Engineer: The target is a phage-related protein from Deinococcus, and the site mixes greasy helix and strand surfaces with charged side chains. How does a small binder cover the first while accommodating the second?

Target: MSFRLHLARLPDRLDTPRPLLIDDFLAMAHAGKQTCLRAVVEMCADLHENGMASRYIKHLGGPLYELKKRASDGGARVYFFRYGQDFVLVHAECKTQDQADQHLLYEALNVIEALEGHQPVLETRR

Starting binder: EEEEMYELIEELPEKIAALQAALEEYKKSRPLSPEEEEKVKNIEAILFFLKFFFSSKIEKYKFSKSTVKKLFELLYIALELFLQLRQ

Co-folded model of the target and the binder:
Amino acid sequence: MSFRLHLARLPDRLDTPRPLLIDDFLAMAHAGKQTCLRAVVEMCADLHENGMASRYIKHLGGPLYELKKRASDGGARVYFFRYGQDFVLVHAECKTQDQADQHLLYEALNVIEALEGHQPVLETRR
Amino acid sequence: EEEEMYELIEELPEKIAALQAALEEYKKSRPLSPEEEEKVKNIEAILFFLKFFFSSKIEKYKFSKSTVKKLFELLYIALELFLQLRQ
């Protein structure tokens, strides 16, 4: 059995909504963060196959979860939340060795604030 | 134009499959150095993400022009890496 994944996006007054994760993936690709790219893909595939039984999951608080895996380029993360039987992927990043708690907190606060006043715009079809 | 972008998004699965097939043929045709293996893995990661995007597990409905451009940018990155690998 496998689980559906959706890509989160937020309305923008100046632009058409776009899945946030695509921009993150492109940023890592342009920065040459190749091992983080592979880790993100591996983690998403594992979430797809195993759902909440995935080995990479950490609960960050409230509705927010992360997939976490160390890679040579840094700590790979994918931030997500549950949506019924499905999952919504919000952001991915490649954290550097400095391990800034401020970066993790900042990302979590940004995701939470982005969701607080908005519904994610989901693109789905079966 | 948006209709052209929509038609281009319909072509992406074929282009992804073509690049995947070419990569598989290259892998079978010769042993790879460690550097070449890393490039292959990077190409495969991008192709897997693109294929994952078009599977029934991540559905698309109707993509904005900017989304389509970004998907093609990812494909072109994979293609460029493959051309470098073949040189």

Analyst: All structures and binding effects here are computed, not measured, and may be mistaken. At the start, the binder's second helix lies against target F25, R38 and V41. The following loop runs along the strand bearing target L5 and L7, and the third helix covers target I22 and L26.

Engineer: How does E59Q/L74A bind compared with the starting design?

Analyst: About as tightly, by prediction, so the start remains the incumbent. Loop residue 59 trades a salt bridge with target R4 for a backbone hydrogen bond to target L5 and packing on H6. In the third helix, alanine loses target F25 and only grazes L26. Gains may offset losses.

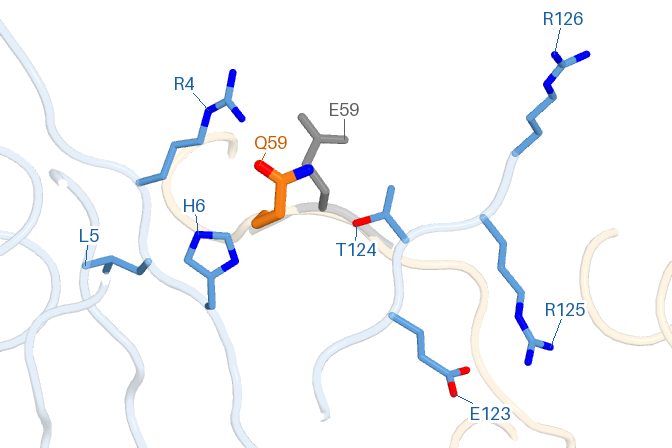
E59Q near target R4, L5 and H6, with the old side chain gray, the new one orange and target residues blue. In every panel, a dashed line is a polar contact in that particular model; the text follows the consensus of the predictions, so the two can differ.

Engineer: Following K41D/K57E/I58Y, how does the binder compare?

Analyst: It is predicted to bind worse, with no reliable pose. Binder K41 rests on target R38, K57 contacts target L5 and H48, and I58 packs on target L5 and L7. Reversed charges or tyrosine's bulk could be responsible.

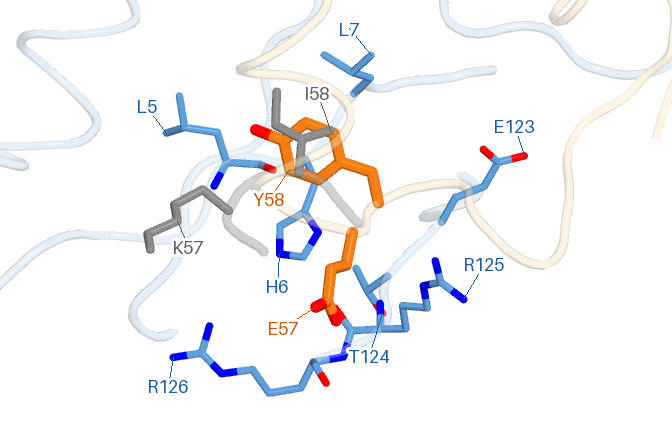
K57E and I58Y beside target L5, H6 and L7.

Engineer: Does L74M/I77Q enhance affinity?

Analyst: No, predicted affinity falls and the placement becomes uncertain. In the incumbent, L74 covers target F25 and L26, and I77 meets target H30. Flexible methionine and polar glutamine may cover that helix less well.

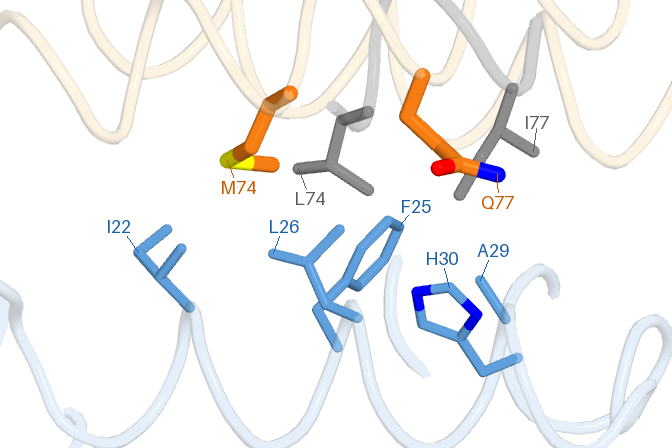
L74M and I77Q near target F25, L26 and H30.

Engineer: How does the A45F/S66G mutant bind?

Analyst: More weakly in the prediction, without a dependable pose. Binder A45 sits against target R38, where a ring may not fit. Glycine also removes the hydroxyl that S66 offers target R18 and may loosen the third helix.

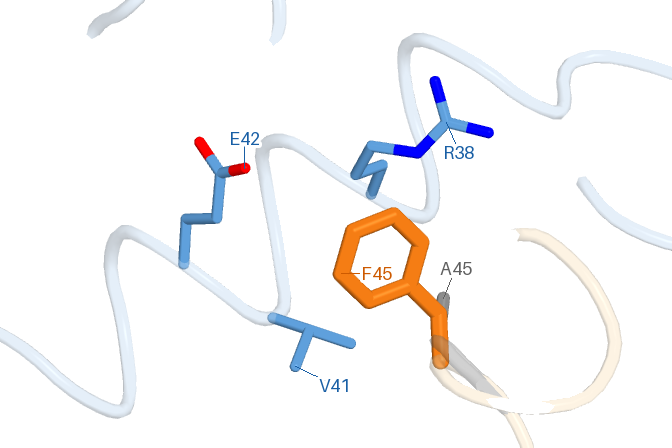
A45F near target R38, V41 and E42.

Engineer: Where does F48V/F49Y/K62R leave binding?

Analyst: Worse, as modelled, with no settled arrangement. Binder F48 packs on target V41 and F49 on target F25, while loop residue K62 has no steady partner. Valine offers less surface, and tyrosine's hydroxyl may be costly to bury.

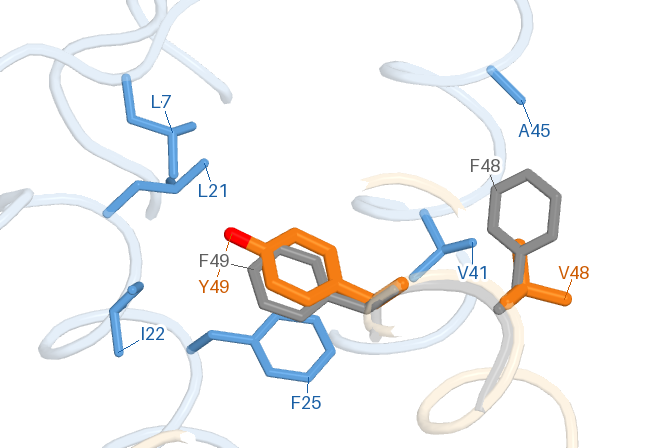
F49Y and F48V near target L21, F25 and V41.

Engineer: Is affinity higher with F52L/K57R?

Analyst: Yes, it is predicted to rise, and this mutant becomes the incumbent. The pose shifts, and leucine in the second helix reaches target L7 as well as L5. Residue 57 leaves target L5 and H48 to pack on R4 and H6, with a backbone hydrogen bond to H6. The better fit may outweigh its like charge near target R4, though neither swap is isolated.

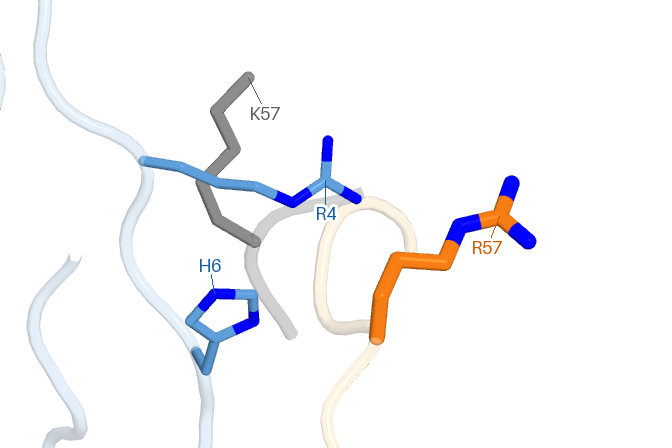
K57R beside target R4 and H6.

Engineer: How does I46V/E73V compare with that incumbent?

Analyst: It is expected to bind far more weakly, and has no trustworthy pose. Binder I46 only brushes target F25, but E73 packs on target L26 and H30 and hydrogen-bonds to H30. Valine cannot make that bond, and it suits helices poorly.

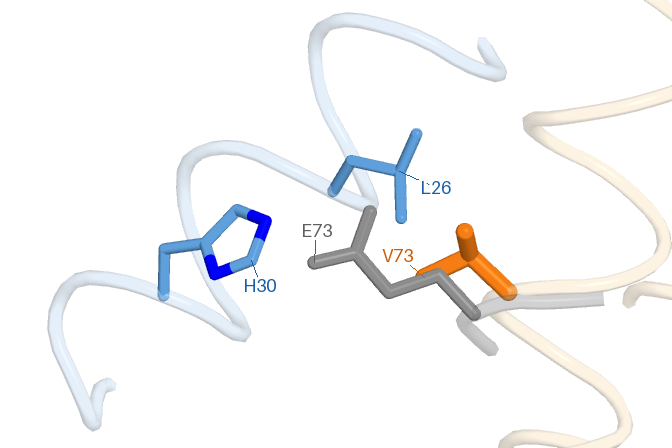
E73V near target L26 and H30.

Engineer: What follows from E38L/L52K/I77H?

Analyst: Far worse predicted binding, with the placement unresolved. The swaps remove the acid that pairs with target R38, put a charge where L52 meets target L5 and L7, and replace the isoleucine against target H30. Burying lysine is one plausible cost.

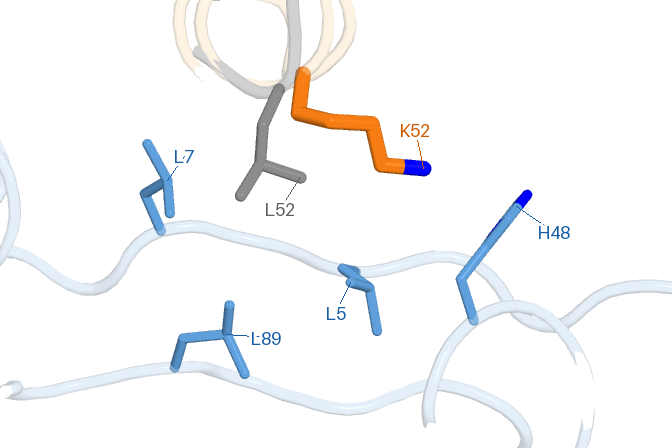
L52K near target L5, L7, H48 and L89.

Engineer: Does K41E/T67E/L71F improve affinity?

Analyst: Yes, by prediction, and all three swaps carry forward. Residue 41 goes from resting on target R38 to forming a salt bridge with it. In the third helix, T67 only skims target I22, whereas E67 packs there and pairs with target R9. Residue 71 stays on target I22. Matching acids to arginines probably helps, but the pose also shifts and rearranges the hydrophobic contacts.

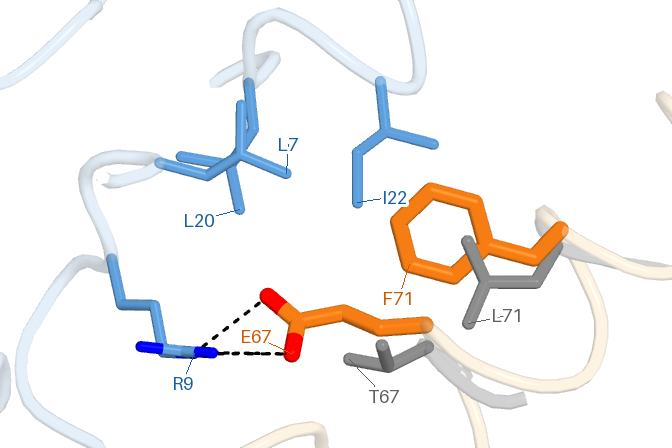
T67E and L71F near target L7, R9 and I22.

Engineer: How tightly does E38T/F49Q/K70D bind?

Analyst: Far more weakly than the incumbent, the prediction says, and no clear pose emerges. Binder E38 pairs with target R38, F49 covers target F25, and K70 lies across target I22 and L26 while pairing with D23. The mutant removes both charge pairs, makes a greasy contact polar and could set acid against acid.

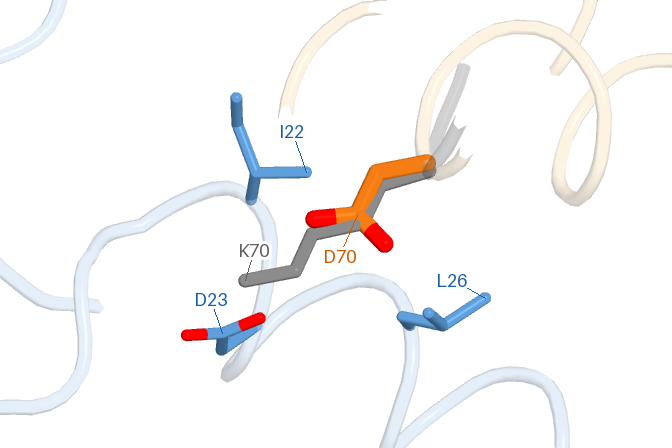
K70D near target I22, D23 and L26.

Engineer: And binding after F48T/Y61F/L74I?

Analyst: It is computed to be better, giving a new incumbent. In the loop, Y61 has no steady contact, but F61 nestles against target H6, Y83, V88 and L115, perhaps because the ring buries more easily without its hydroxyl. T48 keeps target V41 but loses target A45, and I74 retains target F25 and L26. Binder F49 also gains target L21 and V41. The credit cannot be divided.

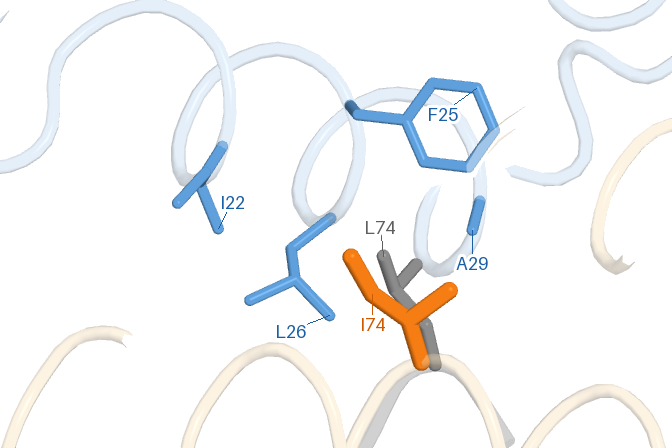
L74I near target I22, F25, L26 and A29.

Engineer: Does N42D/F49T raise affinity?

Analyst: No, predicted affinity drops sharply and the pose is undetermined. Binder N42 packs on target Q34 and hydrogen-bonds to R38, while F49 spans target L21, F25 and V41. Aspartate could still suit an arginine, so I suspect threonine's failure to fill the ring's space.

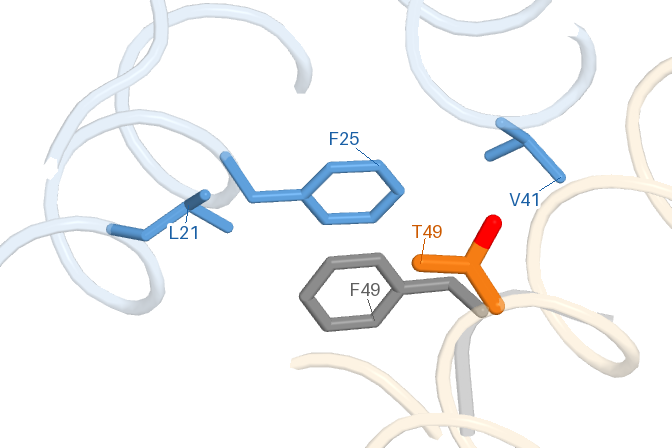
F49T near target L21, F25 and V41.

Engineer: How does the F49L/F53M/K60E mutant bind?

Analyst: Much more weakly, as modelled. L49 keeps target F25 and V41 but loses L21. Nearby, F53 covers target L5, H6, L7 and L89, whereas methionine holds only L7. Loop residue 60 loses its hydrogen bonds to target R9 and Y83, and binder K62 loses its own to R9. Hydrophobic character alone may not replace the rings' breadth, though the loop changes too.

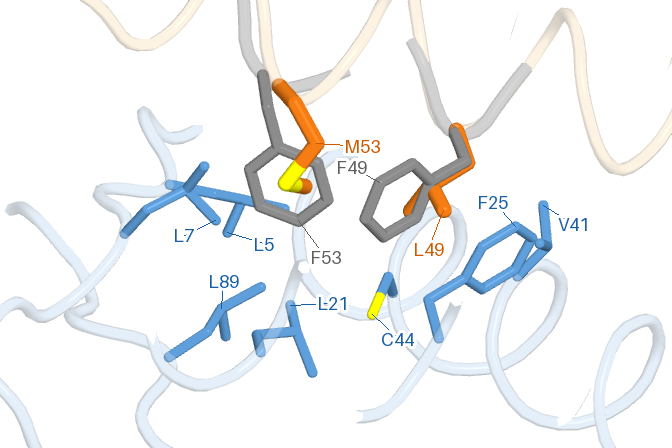
F53M and F49L near target L5, L7, L21, F25, V41 and L89.

Engineer: How does the binder fare following K60P/F63P?

Analyst: Comparably, by prediction, so the incumbent stays. P60 drops the bond to target Y83 but keeps the backbone bond to target R9, suggesting the lysine side chain is dispensable. Loop residue 63 goes from brushing target L7 and R9 to brushing only R9.

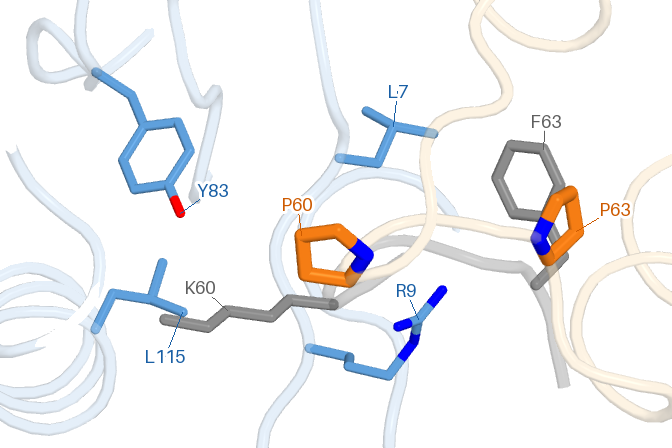
K60P and F63P near target L7, R9, Y83 and L115.

Engineer: Does E67R/E73G enhance affinity?

Analyst: No, it is predicted to be diminished, with a shifted pose. R67 keeps target I22 but loses P19 and the salt bridge to R9, whose charge it now shares. Residue 73 scarcely meets target L26 either way. The lost charge pair is the likelier cause, although glycine may weaken the helix.

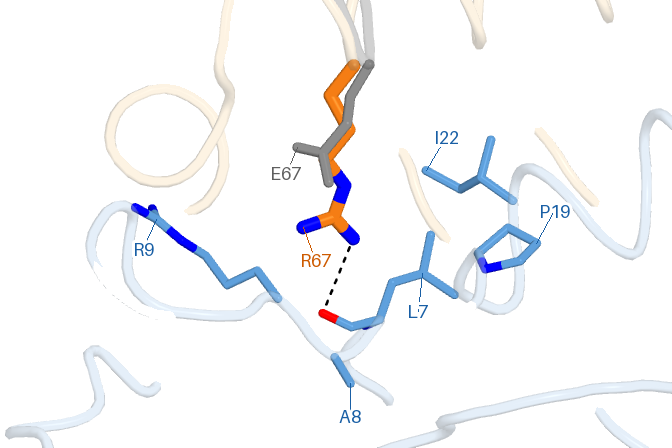
E67R near target R9, P19 and I22.

Engineer: How does I58P/K60P bind relative to the incumbent?

Analyst: More tightly in the prediction, and both swaps are kept. Residue 58 gives up packing on target H6 and just grazes R4, while binder R57 gains a hydrogen bond to H6. P60 again loses target Y83 and keeps the backbone bond to R9, now also packing on target L115. The prolines may stiffen the loop in a useful shape. K60P brings no gain alongside F63P, so its partner swap seems to matter.

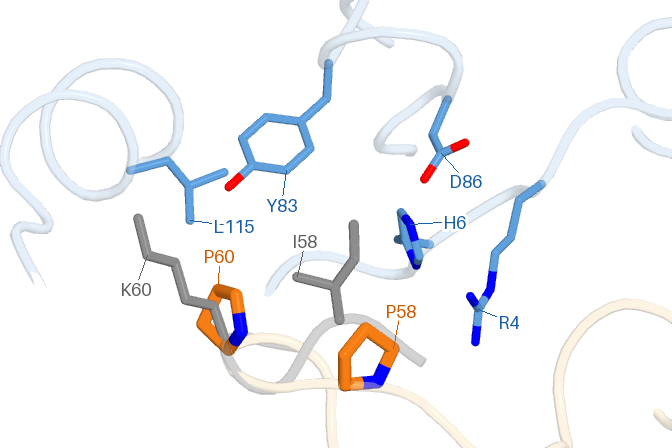
K60P and I58P near target R4, H6, Y83 and L115.

Engineer: Which design is best overall?

Analyst: That last mutant, which carries K41E/F48T/F52L/K57R/I58P/K60P/Y61F/T67E/L71F/L74I. It is predicted to bind far better than the start, with a confidently modelled interface.

Final binder: EEEEMYELIEELPEKIAALQAALEEYKKSRPLSPEEEEKVENIEAILTFLKLFFSSRPEPFKFSKSEVKKFFEILYIALELFLQLRQ

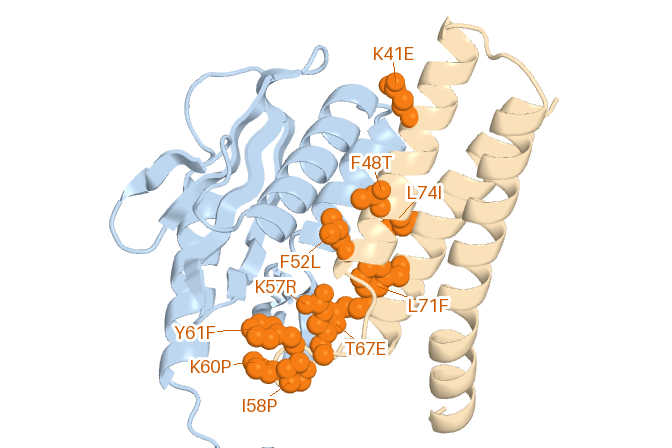
The final complex, with the target pale blue, the binder pale orange and side chains that differ from the start as orange spheres.

Engineer: What does this target want from a binder?

Analyst: The predictions favor a hydrophobic center edged by matched charges, though the swaps come in groups and individual roles are inferred. Binder F49 covers target L21, F25 and V41, and F53 covers target L5, L7, C44 and L89. Beside them, leucine suits binder position 52, with small residues at 45 and 48. In the third helix, F71, I74 and I77 cover target I22, F25, L26 and H30.

Around that center, the predictions favor binder E38, E41 and N42 facing target R38, E67 facing target R9, and K70 facing target D23. The loop does best with R57 at target H6, prolines at 58 and 60, backbone hydrogen bonds to target R9, and F61 against target Y83, V88 and L115.

They disfavor mutants that replace the phenylalanines at binder 49 or 53, put bulk at 45 or lysine at 52, reverse the charge at 67 or 70, or give up E38, E73 or I77.